The target was a TetR family transcriptional regulator C-terminal domain-containing protein from Paraburkholderia; the sequence used may represent a single domain.

Target sequence: MEVVSDYLQRFKVALDQITNRHKDAPSRLRAYAELFSLGSKDEMFPLCTALAAELGALPERMRTQTVQFFNIHLAWLEKILDIGSDKNELELTSTPEEAAITLLSALEGGAVVGWALSKPEIVPIGFHAIVKLWSQAE

Starting binder, a 63-residue minibinder with two helices: MSEEERKALQEAHDIFQDMFRLIDEAVEKEDDPDNLRRLARARRVVSLFYERRIRRIKREFNQ

Computed backbone of the complex, before any changes:
């Protein structure tokens, strides 16, 4: 369990680095999605997705860590979307919290479809399409 | 093997072994056949992702 906790801390650091290395919300969101694209070494995202489907039977500590994983994603996405909306870098169709859920859901759905079709390039497609729509609003 | 590859393999091993231990401990305490079946499914999922993770690490650092 401490090894997974260390992974989650390093993931938080990686998200902070994305925030600092990019100047606007669309660029931050695209860099975030690329963590899960073709060639990524990060199998924890698809593993947590698959384990979420089995939540009822998971040992409690595994369930808690799975929830923490999703909360880290949602918290970062919401922050980036909130800032991006405030700076008029994005035009959201919902609250930042709802928009974060929409983006993560698109990424999760892309992961499921990408696995089923053995086409990992599908994983970030929906996410990028949504970010593009929000970024093109004036 | 490079030090970076060794660290990646060790990290994967440690993460997945912790998950296997937790599932196996839960199986020992579980009496409900439906929950035992769900735990068996979870274990197979974890095993599949462990194999994929190990293969990906080896491919990236060896080619």
């Amino acid at each position: 369990m401490e090894v997974v906790s260390d992974y989650l801390q390093r993931f938080k650091v990686a998200l902070d680095q994305i925030t600092n290395r990019h100047k606007d919300a669309p660029s931050r969101l695209r860099a975030y999605a690329e963590l899960f694209s073709l060639g990524s070494k990060d199998e924890m995202f698809p593993l947590c997705t698959a384990l979420a489907a089995e939540l009822g039977a998971l040992p409690e500590r595994m369930r808690t860590q799975t929830v923490q994983f999703f909360n880290i994603h949602l918290a970062w996405l919401e922050k980036i979307l909130d800032i991006g909306s405030d700076k008029n870098e994005l035009e959201l169709t919902s609250t930042p919290e709802e928009a974060a859920i929409t983006l993560l859901s698109a990424l999760e759905g892309g992961a499921v479809v990408g696995w089923a079709l053995s086409k990992p390039e599908i994983v970030p497609i929906g996410f990028h399409a949504i970010v593009k729509l929000w970024s093109q609003a004036e | 093997m490079s030090e970076e590859e060794r660290k990646a393999l060790q990290e994967a091993h440690d993460i997945f072994q912790d998950m296997f231990r937790l599932i196996d401990e839960a199986v020992e305490k579980e009496d409900d056949p439906d929950n035992l079946r769900r735990l068996a499914r979870a274990r197979r999922v974890v095993s599949l992702f462990y194999e994929r993770r190990i293969r990906r690490i080896k491919r990236e650092f060896n080619q």

The target site spanned three stretches of helix and adjoining loop. The first ran from E2 to R10 and included V3, V4 and Y7. The second, from S40 to A50, combined the charged K41, D42 and E43 with the nonpolar M44 and L47. The third, from L51 to M62, was largely nonpolar apart from E54 and R61.

All structures were computed, and every change in binding reflects a prediction of the variant's interface rather than a measurement. Mutations were made only in the binder, each time on the best design so far, termed the baseline.

## Round 1

R41->N, in binder helix 2, was predicted to match the baseline. Neither the starting design nor the variant could be placed reliably on the target, so no contacts could be compared. The mutation was not kept.

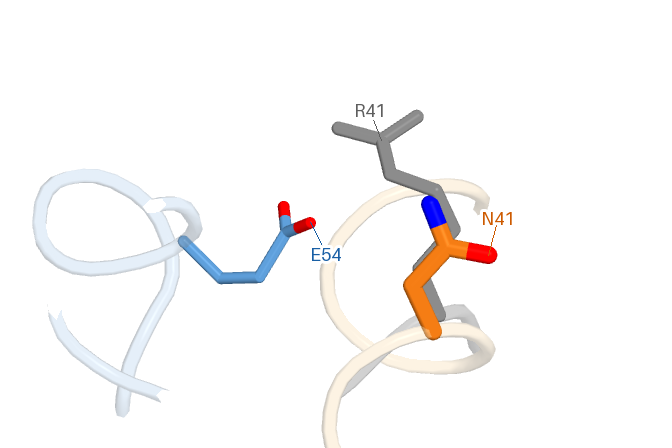
R41->N and target E54, with the old side chain in gray, the new one in orange and the target in blue. Throughout, dashed lines are the polar contacts of just the one model drawn; a bond that most other predictions lack is treated as absent in the text.

## Round 2

I15->Y and D18->M in helix 1, with E60->W in helix 2, left the binder's predicted affinity about as before. Despite the added hydrophobic surface, no definite binding mode emerged, and the starting design remained the baseline.

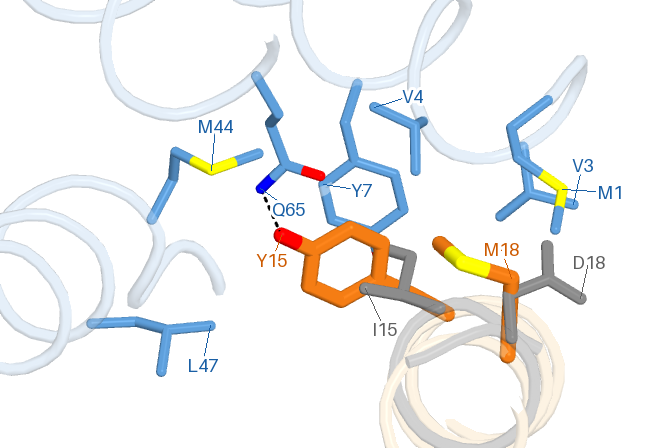
I15->Y and D18->M, with target residues including V3, V4, Y7, M44 and L47.

## Round 3

With L39->F in helix 2, the binder's modelled hold on the target was essentially unchanged. Its placement was uncertain with either the aliphatic or the aromatic side chain, and leucine was retained.

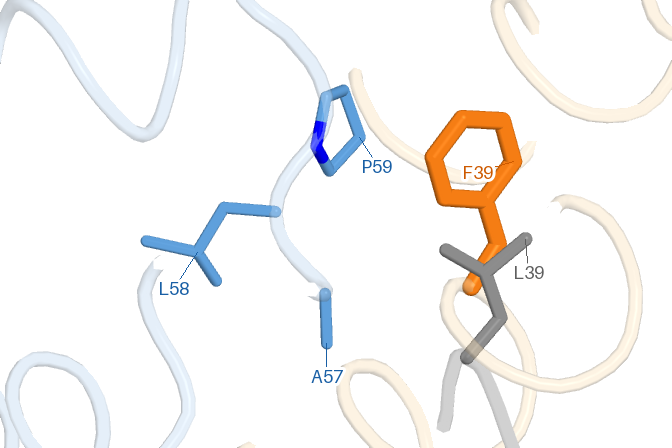
L39->F, with target A57, L58 and P59.

## Round 4

F49->A, in helix 2, was predicted to outperform the baseline. The binder now adopted a well-defined position, with its A49 resting against target L47. The phenyl ring may have been too bulky to let the helix settle there, whereas a methyl group allowed a close approach. This variant became the baseline.

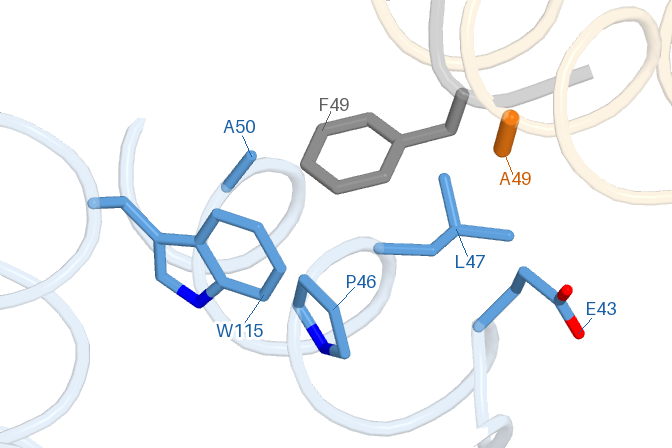
F49->A, with target E43, P46, L47, A50 and W115.

## Round 5

L22->E and I23->L, both in helix 1, made the binder stick more tightly in the prediction. Binder L22 had lain against target P59, R61 and M62; E22 still touched P59 and M62 and formed a salt bridge with R61. Binder L23, like the isoleucine before it, contacted target P59 and M62. Pairing an acid with the arginine beside this nonpolar patch plausibly helped, although neither mutation was tested alone. Both were carried forward.

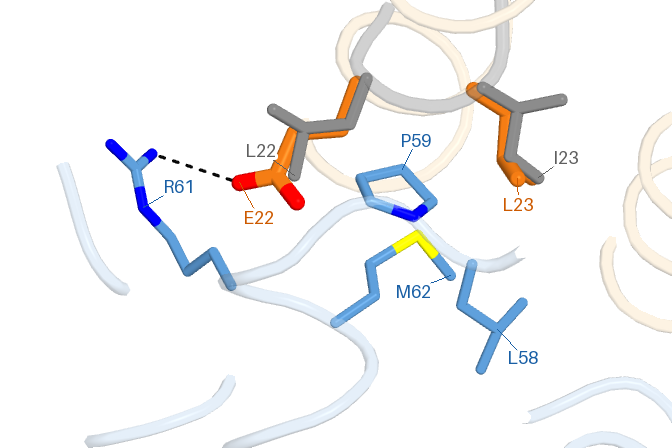
L22->E and I23->L, with target L58, P59, R61 and M62.

## Round 6

With E22->R in helix 1 and R53->N and R56->K in helix 2, the predicted hold loosened. The binder shifted, and its residue 22 exchanged the salt bridge to target R61 for one to D6, also contacting V3 and the E2 backbone. Binder L23 left target P59 and M62 for V3. Binder N53 hydrogen-bonded to the backbone of target E43 but lacked the salt bridge that R53 had made, while residue 56 only grazed the target before and after. Losing two established charge pairs may have outweighed the new contacts. All three mutations were discarded.

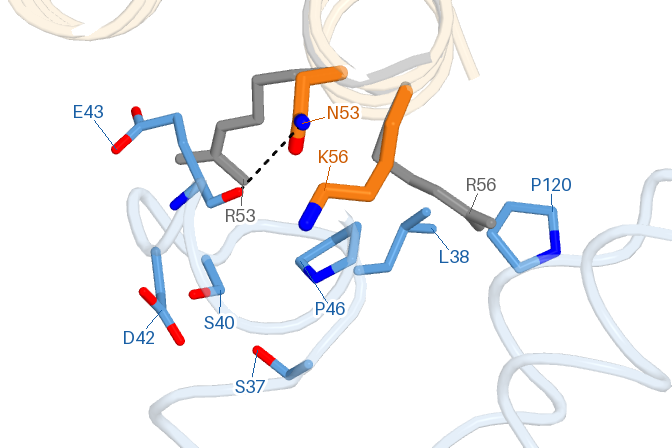
R56->K and R53->N, with the old binder laid onto the new pose and target residues including S40, D42, E43 and P46.

## Round 7

R41->E, in helix 2, was predicted to perform on a par with the baseline. Binder R41 had formed a salt bridge with target E54, and E41 stayed against that residue, bringing two negative charges together. The contacts did not explain why this was tolerated, but the result suggested that this particular bridge contributed little. R41 was retained.

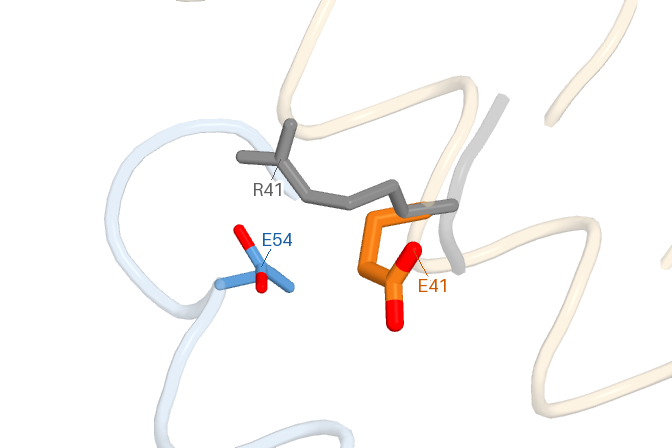
R41->E, with target E54.

## Round 8

E11->Y, I15->M and D18->E, all in helix 1, gave tighter predicted binding. Binder E11 had formed a salt bridge with target R10; Y11 instead lay against V3 and R10 and hydrogen-bonded to D6 and the Y7 backbone. Binder M15 reached target V3, V4 and Y7, where isoleucine had reached only V3.

Binder D18 had merely brushed target M1. The longer E18 contacted target E2 and V3, hydrogen-bonded to the backbone of V3 and V4, and formed a salt bridge with R61, despite the nearby like charge of E2. Longer side chains appeared to cover the target's N-terminal helix better, though their separate contributions were unresolved. All three entered the baseline.

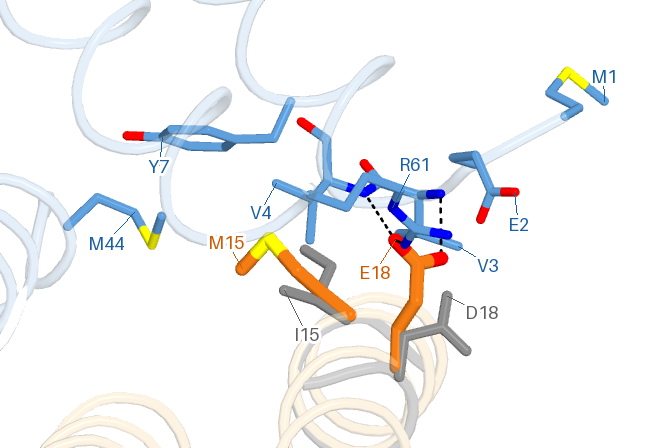
D18->E and I15->M, with target residues including E2, V3, V4, Y7 and R61.

## Round 9

With A26->F in helix 1, the computed hold tightened. Binder A26 had touched only target P59, whereas F26 covered both L58 and P59. The ring probably buried more of this nonpolar loop, enough to offset the contacts lost between binder E18 and target V3 and between binder E22 and target P59. The mutation was carried forward.

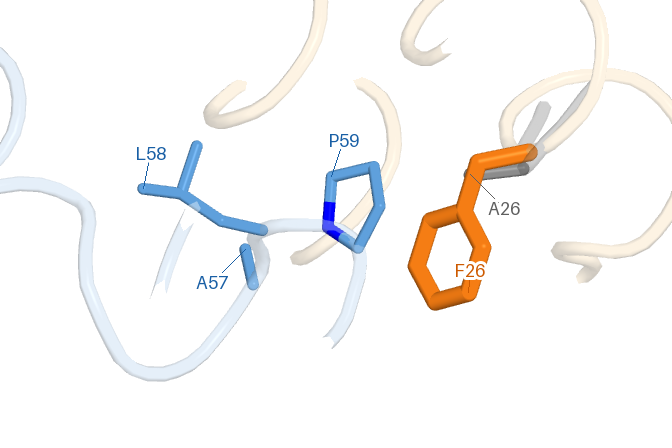
A26->F, with target A57, L58 and P59.

## Round 10

A8->E in helix 1, with N35->K and R38->Q in helix 2, was predicted to underperform the baseline. Binder R38 had lain against target E54 and A57, with a salt bridge to E54 and a hydrogen bond to the A53 backbone. Q38 offered only a hydrogen bond to E54 and contact with A57. Binder K35 scarcely reached target A57, on which N35 had rested, and binder position 8 had no stable contact in either form. Weaker engagement around target A53 to A57 was a plausible cause. None of the mutations was kept.

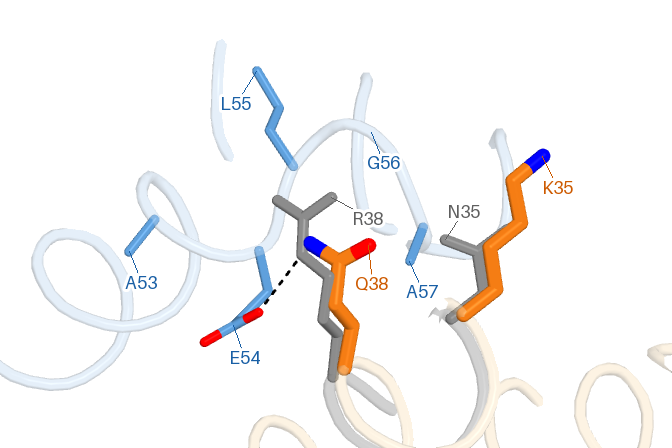
R38->Q and N35->K, with target A53 through A57.

## Round 11

R38->Q alone made the binder stick far less tightly in the prediction, and its position on the target became uncertain. Glutamine is shorter than arginine and uncharged, so this suggested that the otherwise unchanged baseline depended on the bonds from binder R38 to target E54 and the A53 backbone. The baseline stood.

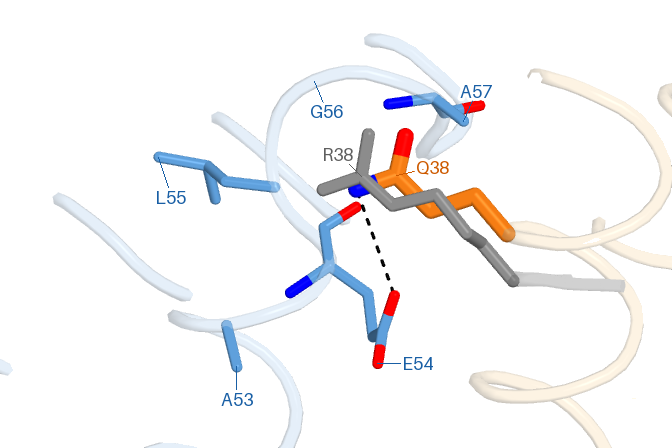
R38->Q, with target residues including A53, E54 and A57.

## Round 12

With R38->L, the modelled hold loosened sharply, again leaving no reliable binding mode. Leucine could in principle pack against target A57, but its side chain can form neither a salt bridge nor a hydrogen bond. Nonpolar bulk apparently did not replace those interactions, and the mutation was discarded.

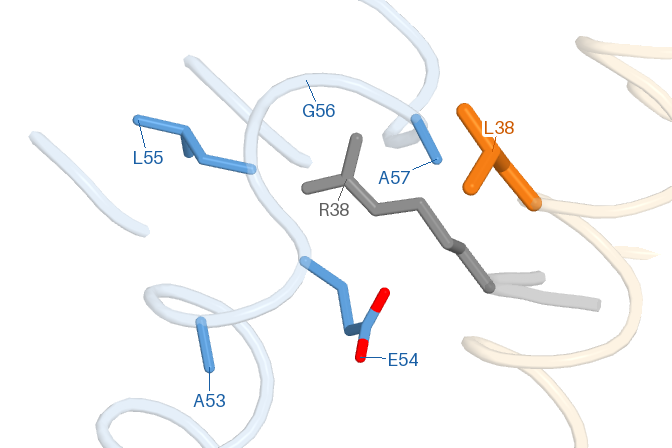
R38->L, with target A53 through A57.

## Round 13

R38->Q and R56->S, both in helix 2, were predicted to fall far below the baseline. In the baseline, binder R56 lay against target K41 and E43 and formed a salt bridge with E43. The variant therefore lacked partners for two target glutamates, E43 and E54, that these arginines had supplied, and it could not be placed reliably. Since R38->Q alone had also caused a large drop, the cost of R56->S was unknown. Neither was kept.

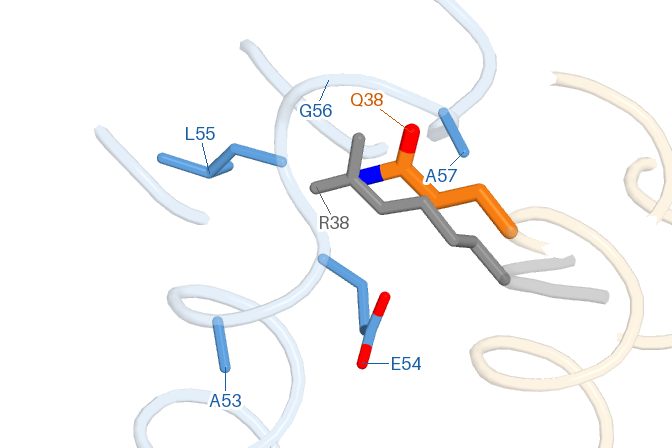
R38->Q, with target A53, E54, L55, G56 and A57.

## Round 14

E22->W in helix 1, with V46->F and R56->N in helix 2, gave much weaker predicted binding, with no well-defined complex. The mutations removed the salt bridges from binder E22 to target R61 and from binder R56 to target E43, and put a large ring where binder V46 had met target L47. Lost charge pairing, crowding or both could have been responsible. The baseline was unchanged.

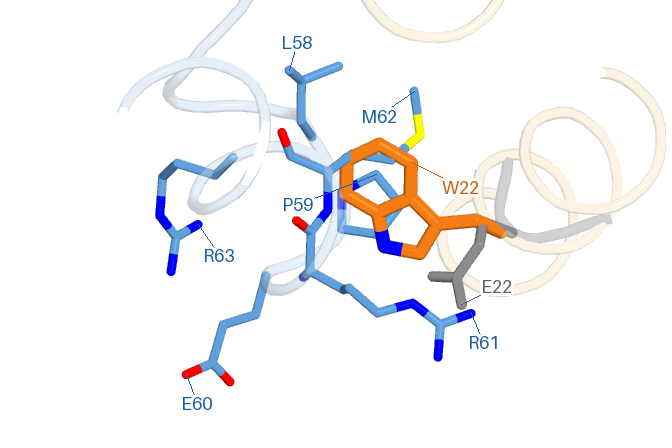
E22->W, with the variant laid onto the earlier design's pose and target L58 through R63.

## Round 15

With N35->K and R38->Q in helix 2, the predicted hold loosened greatly. Binder Q38 touched target E54 and A57 and hydrogen-bonded to E54, but the salt bridge and the A53 backbone bond were gone, and binder K35 only skimmed target A57. Helix 1 contacts also rearranged, with binder Y11, D14 and E18 losing packing against target D6, V3 and V4, respectively. The contacts did not clearly explain why the drop was milder in round 10, which also included A8->E. Both mutations were discarded.

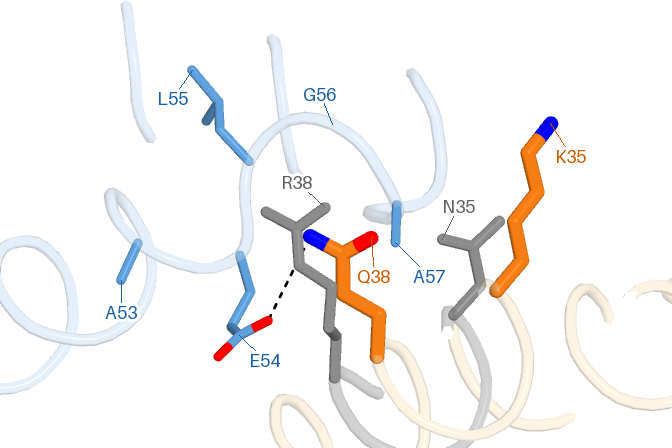
R38->Q and N35->K, with target residues including A53, E54 and A57.

## Round 16

R37->A, R38->Q and V45->A, all in helix 2, were predicted to roughly match the baseline. Binder Q38 again replaced the salt bridge to target E54 with a hydrogen bond. Binder A45 hardly reached target L47 and A50, against which V45 had packed, and binder position 37 made no stable contact before or after. In helix 1, Y11 lost several contacts, while M15 gained one with target D6, and F16 and M19 with target V3. One or both alanines evidently offset R38->Q, perhaps by letting the helices settle differently, but the contacts did not establish how. The variant was not adopted.

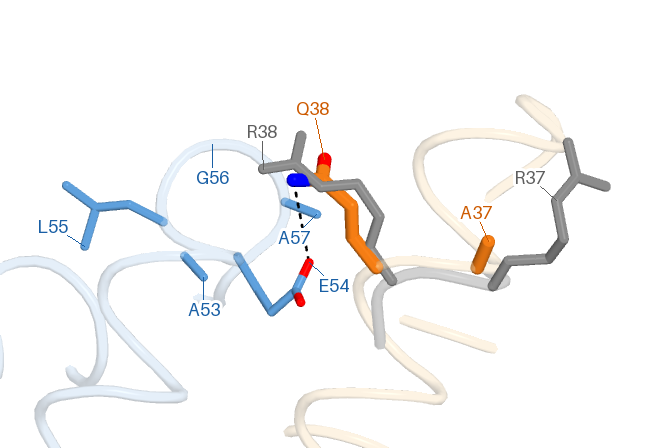
R38->Q and R37->A, with target A53 through A57.

## Round 17

R38->Q and R44->A, both in helix 2, made the binder stick much less tightly in the prediction, and no dependable placement was found. Binder R44 had made no persistent contact with the target, so the loss most likely came from position 38. Removing a noncontacting arginine was not enough here to compensate, and the baseline was retained.

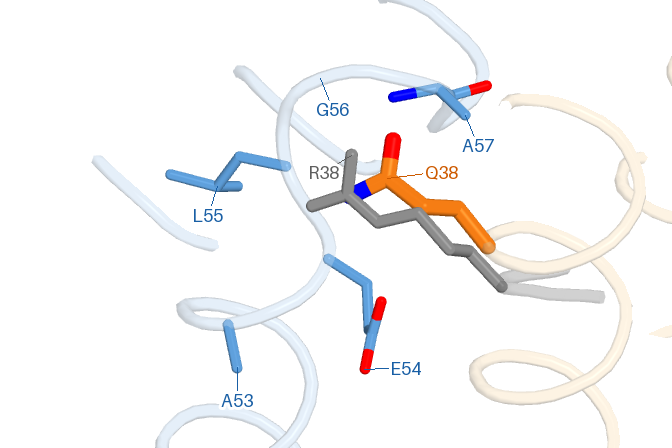
R38->Q, with target residues including A53, E54 and A57.

## Final design

The best design was the round 9 variant, which carried E11->Y, I15->M, D18->E, L22->E, I23->L, A26->F and F49->A. It was predicted to bind far better than the starting design, through a confidently modelled interface.

Final sequence: MSEEERKALQYAHDMFQEMFRELDEFVEKEDDPDNLRRLARARRVVSLAYERRIRRIKREFNQ

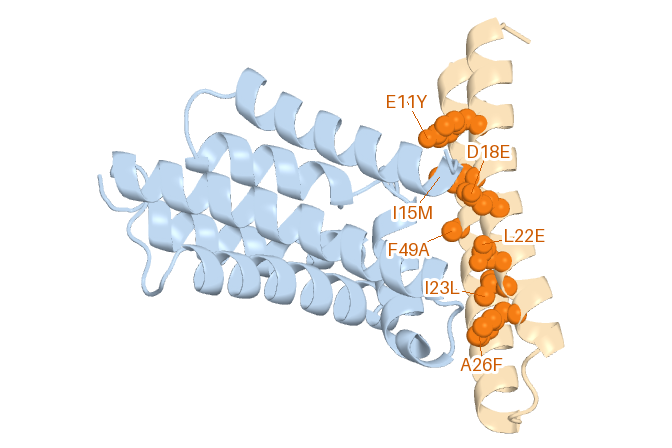
The final complex, with the target in pale blue, the binder in pale orange and the side chains that differ from the start as orange spheres.

## What the target favored

On binder helix 1, the predictions favored side chains able to reach the target's N-terminal helix: a hydrogen-bonding aromatic at 11, a flexible nonpolar residue at 15 and a glutamate at 18 to bond with the backbone. These were tested only as a group, and binder D14 and M19 supplied further packing. Farther along, the preferred combination was an acid at 22 facing target R61, leucine at 23 against target P59 and M62, and an aromatic ring at 26 over target L58 and P59.

On helix 2, the predictions favored compact nonpolar residues around target L47, namely binder V45, V46 and especially A49. Arginines flanked this patch, with binder R38 paired to target E54 and binder R53 and R56 to target E43. R38 was the best supported of these, since every variant lacking it was predicted to bind less well except the one also carrying R37->A and V45->A. Binder R41, by contrast, tolerated charge reversal even though it too paired with target E54.

The predictions argued against a bulky ring at binder position 49 and against replacing R38 with a neutral residue on its own. Less certainly, because the mutations came in combination, they also disfavored enlarging binder position 46 or giving up the charge pairs made by positions 22, 53 and 56.